# An antibody Fv against a WYL domain-containing protein

The starting design is an antibody Fv that sets its heavy-chain CDR loops and CDR-L3 against strands and adjoining loops of the target, a WYL domain-containing protein from Parabacteroides sp. TM07-1AC. All structures and binding effects here come from computation, not measurement.

Target sequence: MYRLRSRQRSNRLHILLDAIDKGRTVCFNYTSYYAKEKTYNIEVIPCFVRLFEHRWYLICEYPDHSQIRVLALEQMENLIYRRADASSIP

Starting design: VH: QVQLVESGPALVKPTQTLTLTCSFSGFSLDEEFGMVSWIRQPPGKALEWLALISWRNSKSYSSSLKTRLTISKDTSKSQVVLTMTNMDPVDTATYYCARVTIDFPNERLILGLWGRGTLVTVSS VL: QPVLTQPPSASGTPGQRVTISCSGSSSDIGSMAVSWYQQVPGTAPKLLIYGDDKRPSGVPDRFSGSKSATSASLAISGLQSEDEADYYCAASESFLTSNAVFGGGTKLTVL

Folding the sequences together gives this model.
């Protein structure tokens, strides 16, 4: 499998770590590896990033606090900040 | 060593509220990946997932039972509590709590380790 | 919510190989991550296979899992008398993270 370029991976990781630190939500498009479906404009509260078998994963929560998700950084597109203060979401 | 133990067994009358406590050790609900789920099994029937609670207090419920279920945690006691209202004889089952773990490559949560279960009987 | 269908029973003799199938009500089980649980009568379920084909520590390698676009399978080689148990497949939909849907279970008899 061809690895993501170092700069692309570093940028996504930087955005997610900064969002976790500042308590911000993020938004992105996501392609599910197994389902091969693309979902647009997913907003999440990022909780942790983890390296597993040479791939970075985000453990995150939907803004309504209804579910935990596990998402691969390399499958994210157009990752951006969304809300200024995710910790204020009830 | 990770362990989970359900309270009970319990005898409950129809319409009453069931309260079950899962006491666990070997992991924390306040730290990353701390998640517990409840599952039940009626006698001679298949397993049915009920609810999950996370370290962030995220909560999810079976869609068919969500109006009757409440899950909560007491991190200081290492406990998770399931409450189920309006019990009926069809709710007679063994109830299990389980530690949830992450399968990262598949982007899924899995029921890694189960408690031994507790029998809940609903009858007059 | 998907329905997972398993044969209600299966059997084999010691030393043989037995397979247990799990099929979805839709044609799309291939997009789901499948787990298998063993339940010896009177005991709690034990995780046997996760992520279609992975074994947790402590599960013998004579247990194996596989999946196609339309079904999942648990295979037990070198069948032993202690393998007599109920076996459940479980799966999650692509966009559900917390729910597990279980198959109806297969009672394995070792003859």
């Amino acid at each position: 499998m061809y690895r993501l370029r170092s700069r692309q991976r570093s940028n996504r990781l930087h955005i997610l770590l900064d969002a976790i630190d500042k308590g911000r939500t993020v938004c992105f498009n996501y392609t599910s590896y197994y389902a091969k479906e693309k979902t647009y404009n997913i907003e999440v509260i990022p909780c942790f990033v983890r390296l597993f078998e040479h791939r970075w994963y985000l453990i995150c929560e939907y803004p309504d606090h209804s579910q935990i998700r596990v998402l691969a950084l390399e499958q994210m597109e157009n990752l951006i900040y969304r809300r200024a203060d995710a910790s204020s979401i009830p | 060593q990770v362990q989970l133990v359900e309270s009970g067994p319990a005898l409950v009358k129809p319409t009453q509220t069931l309260t079950l406590t899962c006491s666990f050790s070997g992991f924390s609900l306040d730290e990353e990946f701390g998640m517990v789920s409840w599952i039940r099994q009626p006698p001679g029937k298949a397993l049915e997932w009920l609810a999950l609670i996370s370290w962030r207090n995220s909560k999810s419920y079976s869609s068919s039972l969500k109006t009757r279920l409440t899950i909560s945690k007491d991190t200081s006691k290492s406990q998770v509590v399931l409450t189920m209202t309006n019990m009926d004889p069809v709710d007679t089952a063994t109830y299990y709590c389980a530690r949830v773990t992450i399968d990262f490559p598949n982007e899924r949560l899995i029921l890694g380790l189960w408690g031994r279960g507790t029998l809940v009987t609903v009858s007059s | 919510q998907p329905v997972l269908t398993q044969p209600p029973s299966a059997s084999g003799t010691p030393g043989q190989r037995v397979t247990i199938s799990c099929s979805g009500s839709s044609s799309d089980i291939g997009s789901m991550a499948v787990s298998w649980y063993q339940q010896v009568p009177g005991t709690a379920p034990k995780l046997l296979i996760y992520g279609d084909d992975k074994r947790p520590s402590g599960v013998p390698d004579r247990f194996s899992g596989s999946k196609s676009a339309t079904s999942a399978s648990l295979a037990i080689s070198g069948l032993q008398s202690e393998d007599e148990a109920d076996y459940y497949c479980a799966a999650s939909e692509s966009f559900l993270t917390s729910n597990a849907v279980f198959g109806g279970g297969t009672k394995l008899t070792v003859l």

Binder residues carry H: or L: and are numbered sequentially along each chain; unprefixed residues belong to the target.

In CDR-H1, H:E32 forms a salt bridge with R50. In CDR-H2, H:W55 covers C47, F48, I59 and I68, while H:R56 pairs with E61. CDR-H3 places H:F104 among R50, F52, Y57, I59 and V70, and H:E107 beside Y30. From CDR-L3, L:T97 hydrogen-bonds to Q67 and the I68 backbone.

Each round mutates the template, the best design so far, and is judged against it.

## Round 1: H:P105→A and L:F95→W

The model says H:P105→A with L:F95→W leaves the interface about as strong as before. In CDR-H3, proline rests against F52, which the smaller alanine only grazes. In CDR-L3, tryptophan settles against T39, which phenylalanine scarcely reaches. The changes may be individually neutral or may cancel; neither is kept.

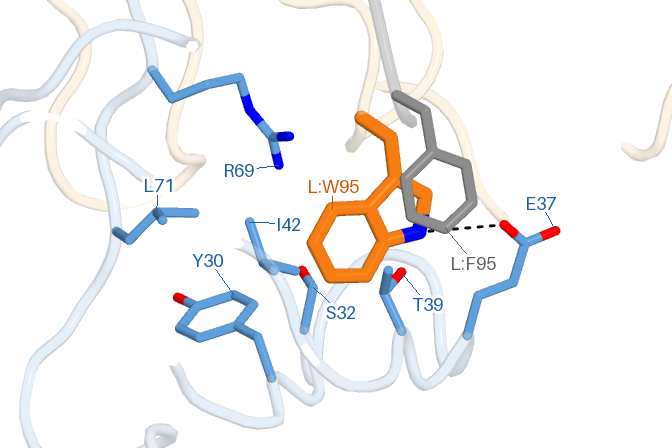
L:F95→W near T39 and R69, with the old side chain gray, the new one orange and target residues blue. The close-ups each come from a single predicted structure, whose polar contacts are dashed; the description keeps to bonds found in a majority of the models.

## Round 2: L:S31→T

Predicted binding after L:S31→T is about the same. This CDR-L1 serine only brushes the target loop at Y34 and A35. Threonine adds a methyl group and meets A35, apparently too small a gain to matter. The template stands.

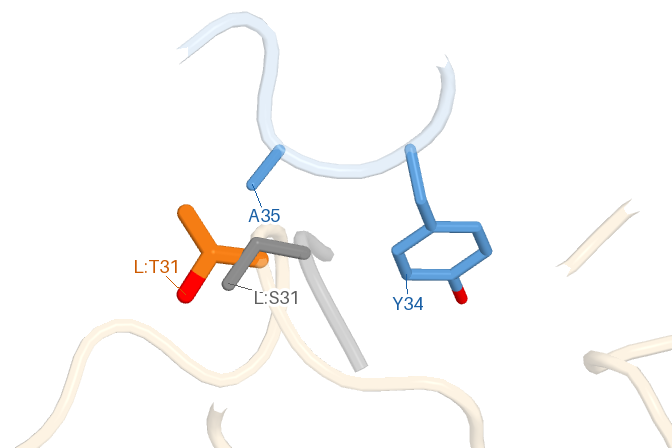
L:S31→T beside Y34 and A35.

## Round 3: H:W55→R and H:S58→Y

Next to the template, the H:W55→R, H:S58→Y variant is predicted to bind far worse. It has no reliable modelled placement, so its contacts are unknown. Putting a charge on tryptophan's largely nonpolar patch could be costly, as could a large ring where serine fits against E61 and I68. Both CDR-H2 mutations are dropped.

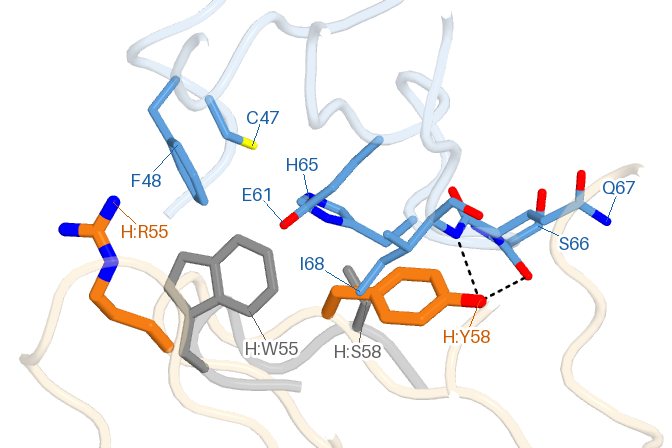
H:W55→R and H:S58→Y with C47, F48, E61 and I68.

## Round 4: H:E32→P and L:S98→N

The modelled interaction of the H:E32→P, L:S98→N variant gains strength over the template. Proline keeps the F48 contact but gives up the R50 salt bridge, and H:F33 also leaves R50. In CDR-L3, where serine hardly meets Q67, asparagine hydrogen-bonds to Q67 through its own backbone and also bonds to the I68 backbone.

Elsewhere, the L:L96 backbone gains bonds to Y62 and R69, and L:A33 meets Y34. A better-seated light chain may explain the gain, though neither mutation can be credited alone. This variant becomes the template.

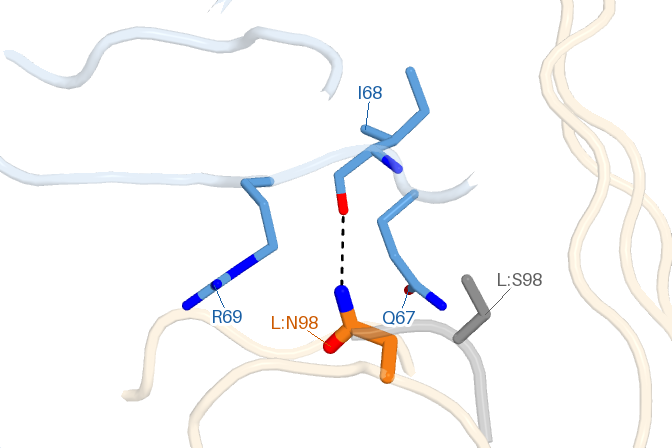
L:S98→N alongside Q67, I68 and R69.

## Round 5: H:F104→I

Once H:F104→I is made, the predicted interaction is weakened. Isoleucine still reaches R50, F52 and Y57 but loses I59 and V70, and hydrogen bonds to S32 and from the light chain to Y34 lapse. The broad ring probably spans this patch better than a branched chain can. Phenylalanine stays.

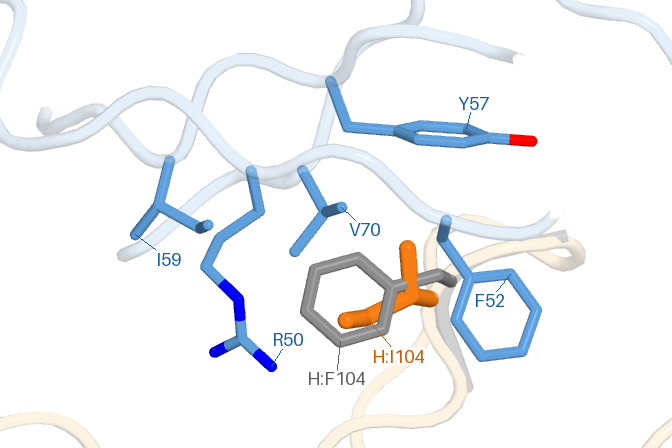
H:F104→I among R50, F52, Y57, I59 and V70.

## Round 6: H:S58→I and L:A33→V

The model says H:S58→I with L:A33→V greatly weakens the interface. Isoleucine keeps serine's neighbours and adds Q67, but the adjacent backbone bond from H:K59 to H65 disappears, as does the H:M35 contact with I68. In CDR-L1, valine loses alanine's hold on Y34. Extra bulk at either site could displace its loop, and the pair is discarded.

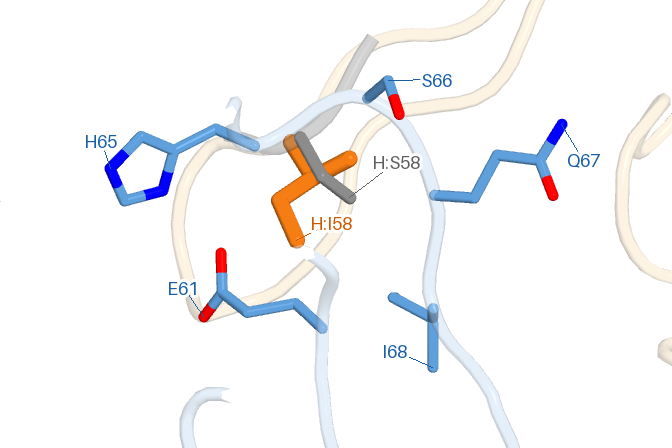
H:S58→I near E61, H65, Q67 and I68.

## Round 7: L:N98→Y

Predicted binding after L:N98→Y is much weaker. Tyrosine lies against R69 and bonds to the V70 backbone, abandoning asparagine's bonds to Q67 and I68; H:M35 also loses I68. The site seems to suit a compact polar residue close to the strand edge, so asparagine is retained.

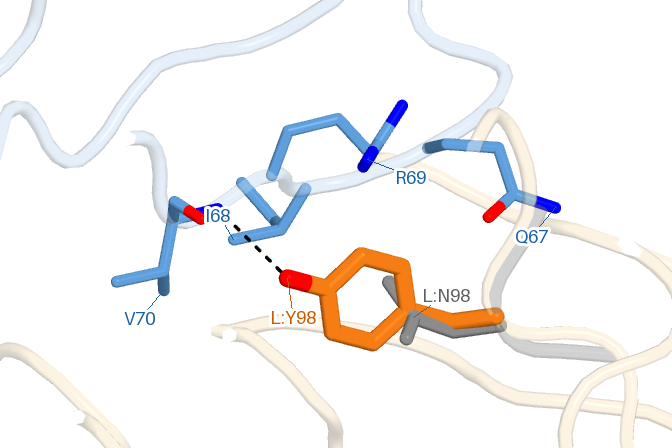
L:N98→Y along Q67, I68, R69 and V70.

## Round 8: H:R108→S

Next to the template, the H:R108→S variant is expected to bind worse. This CDR-H3 arginine sits near the similarly charged R69, whereas serine makes no lasting target contact. Removing a repulsion would ordinarily help, so the contacts do not explain the result. Arginine remains.

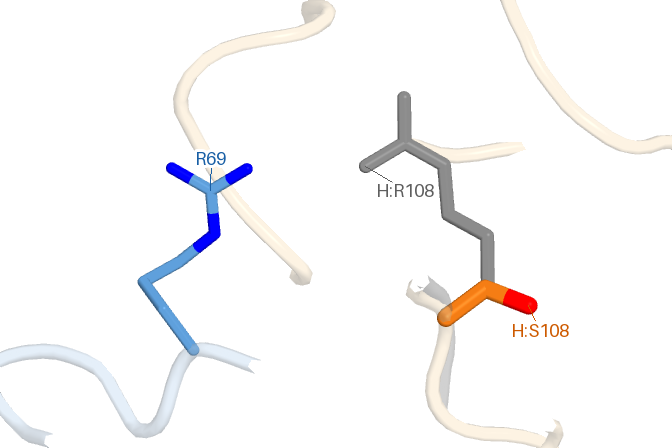
H:R108→S near R69.

## Round 9: L:F95→N

The modelled interaction of the L:F95→N variant loses strength against the template. Phenylalanine now lies against A35 and E37, with its backbone bonded to R69. Asparagine merely skims Q67 and R69, while H:M35 and H:S58 lose I68. Given that tryptophan was tolerated in round 1, aromatic bulk may help seat CDR-L3. The mutation is dropped.

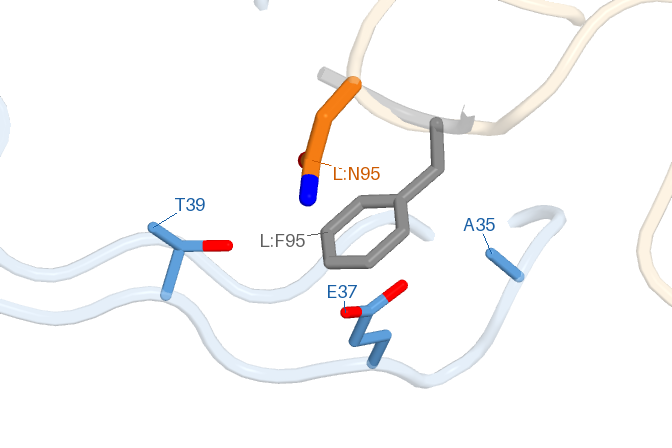
L:F95→N near A35, E37 and T39.

## Round 10: H:S54→D

Once H:S54→D is made, the predicted interaction is severely undermined, and the variant cannot be placed reliably on the target. This CDR-H2 serine sits against I68. A carboxylate beside that nonpolar side chain would probably shed water without finding a compensating partner. Serine stays.

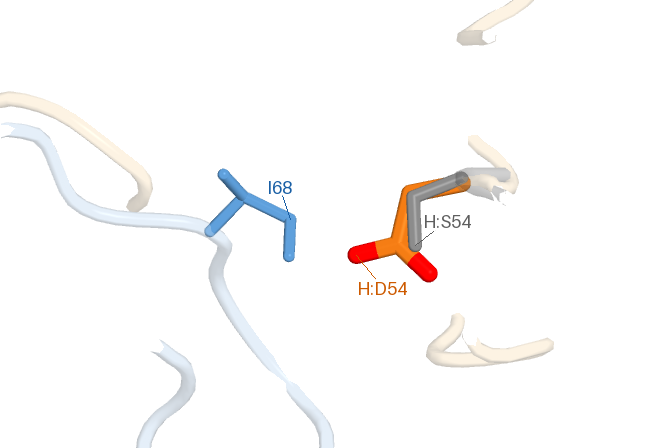
H:S54→D beside I68, with the variant laid onto the earlier design's pose.

## Round 11: H:P105→R

The model says H:P105→R weakens the interface. Arginine trades the F52 contact for a salt bridge with E53, but also approaches the positive R55. CDR-L1 loses contacts with Y34 and A35. Since alanine was tolerated in round 1, arginine's size or charge is a likelier cause than the missing proline ring. The template stands.

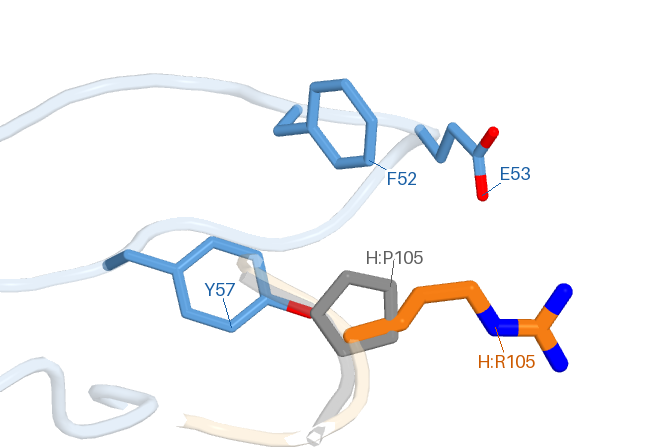
H:P105→R near F52, E53 and Y57.

## Round 12: L:L96→F

Predicted binding after L:L96→F is essentially unchanged. Leucine engages Y62 and R69 through its backbone. Phenylalanine keeps the Y62 bond, loses the one to R69 and leans against T39, apparently an even exchange. It is not adopted.

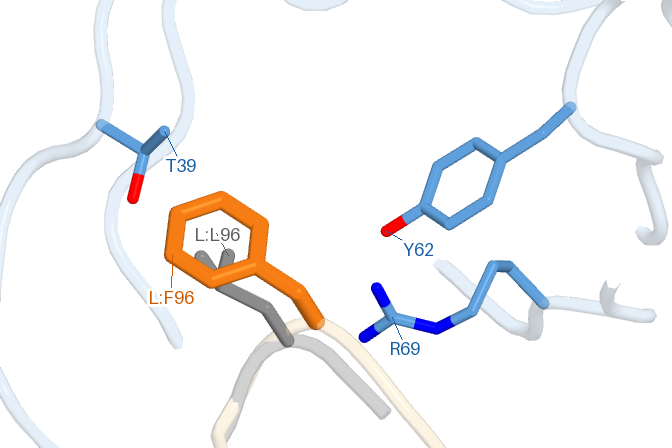
L:L96→F with T39, Y62 and R69.

## Round 13: H:E107→D

Next to the template, the H:E107→D variant is predicted to bind worse. Glutamate hydrogen-bonds to Y30 and S32 while lying against Y30 and V70. Aspartate, one methylene shorter, instead pairs with R69 and bonds to the V70 backbone. Light-chain bonds to Y34 and the H:M35 contact with I68 also go. Reach seems to matter beyond charge, and glutamate stays.

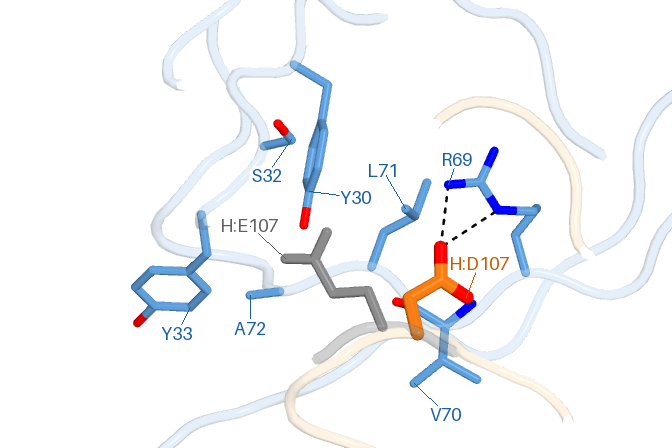
H:E107→D among Y30, S32, R69 and V70.

## Round 14: H:S60→N

The modelled interaction of the H:S60→N variant roughly keeps the template's strength. In CDR-H2, serine only skirts S66 and Q67; asparagine forms a backbone-to-backbone bond with S66 and rests against Q67. Lost light-chain bonds to Y34 and the lost H:S58 contact with I68 may offset this. The template is unchanged.

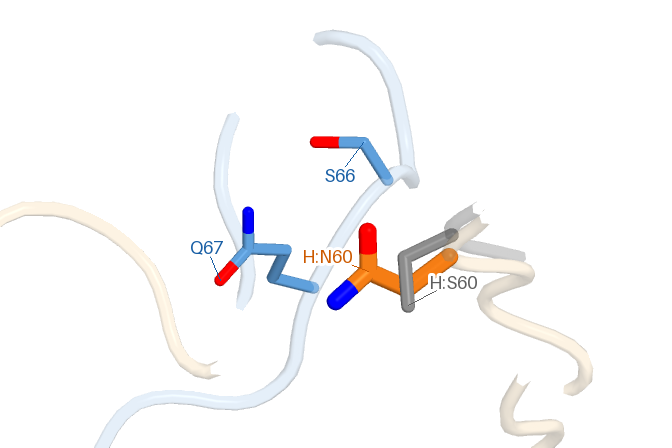
H:S60→N beside S66 and Q67.

## Round 15: H:K59→Q and H:E107→V

Once H:K59→Q and H:E107→V are made, the predicted interaction is weakened. Glutamine preserves the backbone bond to H65. Valine nestles against Y57, V70 and L71 but cannot replace glutamate's bonds to Y30 and S32, and several Y34 contacts vanish. Round 13 makes valine the likelier cause, though it is not tested alone. Neither mutation is kept.

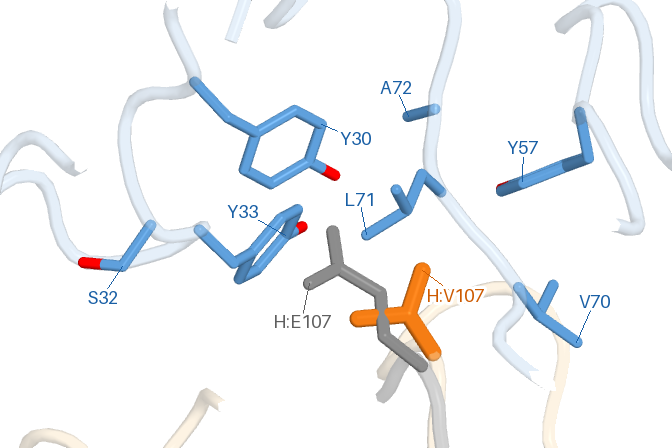
H:E107→V near Y30, S32, Y57, V70 and L71.

## Round 16: H:R56→N and H:S58→L

The model says H:R56→N with H:S58→L sharply weakens the interface. Neutral asparagine loses the E61 salt bridge and scarcely reaches C47. Leucine touches Q67 and I68 but leaves E61 and H65, while H:M35, H:S54 and H:W55 all lose I68. Either mutation could be unseating CDR-H2, and both are discarded.

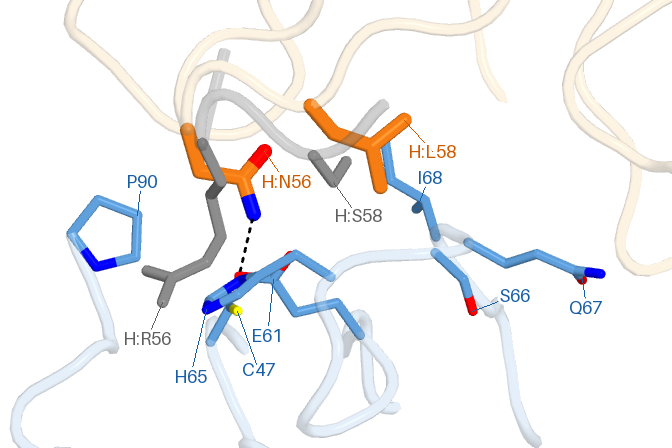
H:R56→N and H:S58→L with C47, E61, Q67 and I68.

## Round 17: H:S58→T

Predicted binding after H:S58→T is stronger. Serine touches E61, H65 and I68; threonine hydrogen-bonds to E61 and fits against S66, Q67 and I68. Nearby, H:S60 gains a bond to the S66 backbone. Keeping a small hydroxyl side chain while adding a methyl group plausibly suits this partly polar site. That reading fits the losses with tyrosine, isoleucine and leucine, although each had a partner mutation. This variant becomes the template.

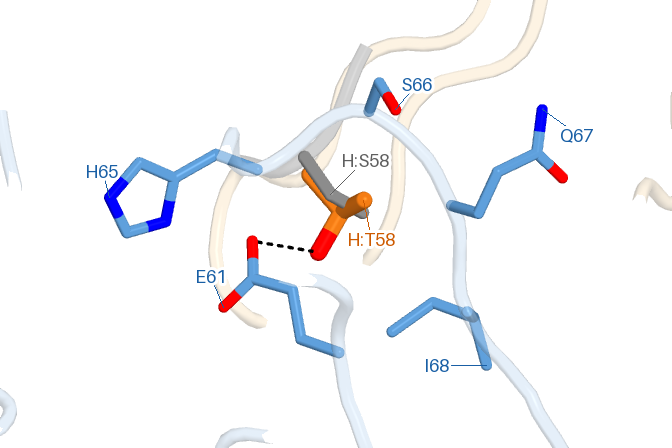
H:S58→T among E61, H65, S66, Q67 and I68.

## Round 18: H:E107→D

Next to the new template, the H:E107→D variant is predicted to bind far worse. As in round 13, aspartate exchanges Y30 and S32 for R69 and the V70 backbone, and H:M35 loses I68. The salt bridge again seems a poor substitute, though the contacts do not explain the larger penalty. Glutamate is retained.

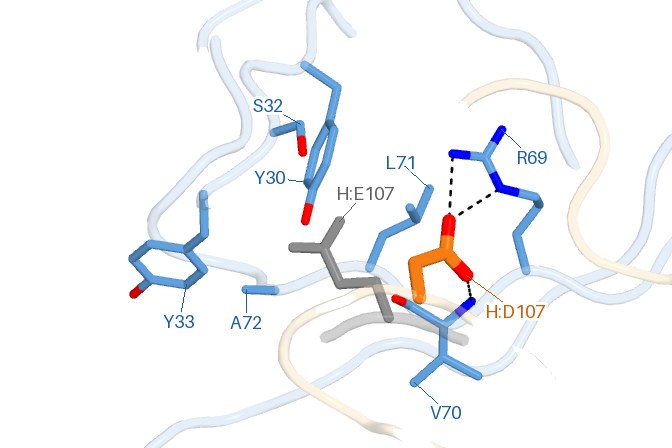
H:E107→D with Y30, S32, R69 and V70.

## The final design

The best design overall comes from round 17 and carries H:E32→P, H:S58→T and L:S98→N. It is predicted to bind far better than the starting design, with a confidently modelled interface.

Final design: VH: QVQLVESGPALVKPTQTLTLTCSFSGFSLDEPFGMVSWIRQPPGKALEWLALISWRNTKSYSSSLKTRLTISKDTSKSQVVLTMTNMDPVDTATYYCARVTIDFPNERLILGLWGRGTLVTVSS VL: QPVLTQPPSASGTPGQRVTISCSGSSSDIGSMAVSWYQQVPGTAPKLLIYGDDKRPSGVPDRFSGSKSATSASLAISGLQSEDEADYYCAASESFLTNNAVFGGGTKLTVL

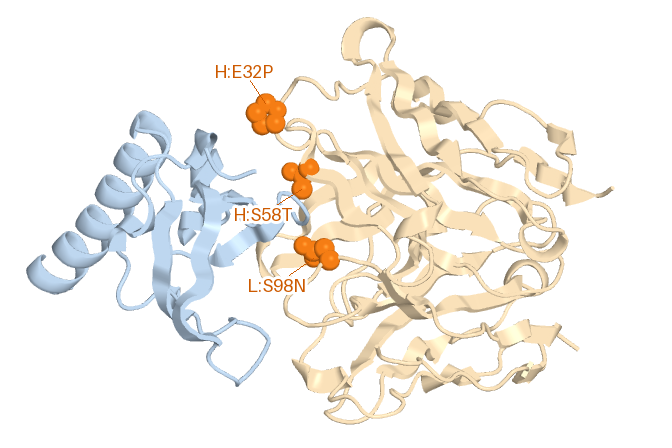
The final complex, with the target pale blue, the binder pale orange and side chains that differ from the start as orange spheres.

## What the predictions favor

The predictions favor nonpolar cover over the target's strands: an aromatic ring at H:F104 spanning F52, Y57, I59 and V70, and H:W55 over F48, I59 and I68. They also favor keeping I68 enclosed by H:M35, H:S54 and H:W55; loss of the H:M35 contact repeatedly accompanies weaker predicted binding.

Along the target's stretch from E61 to R69, compact hydrogen-bonding residues fare best, namely threonine at H:58 and asparagine at L:98, supported by backbone bonds from H:K59 and L:L96. H:R56 supplies a charge partner for E61, although its role and that of H:W55 are tested only in paired mutations. H:107 appears to need glutamate's reach to Y30 and S32, L:95 does best with an aromatic residue, and H:108 prefers arginine to serine for unexplained reasons.

The modelled outcomes argue against a negative charge at H:54, bulky residues at H:58 or L:98, and arginine at H:105. Salt bridges gained at the expense of existing contacts bring no predicted benefit, while the substitutions tried at L:31, L:96 and H:60 make little difference.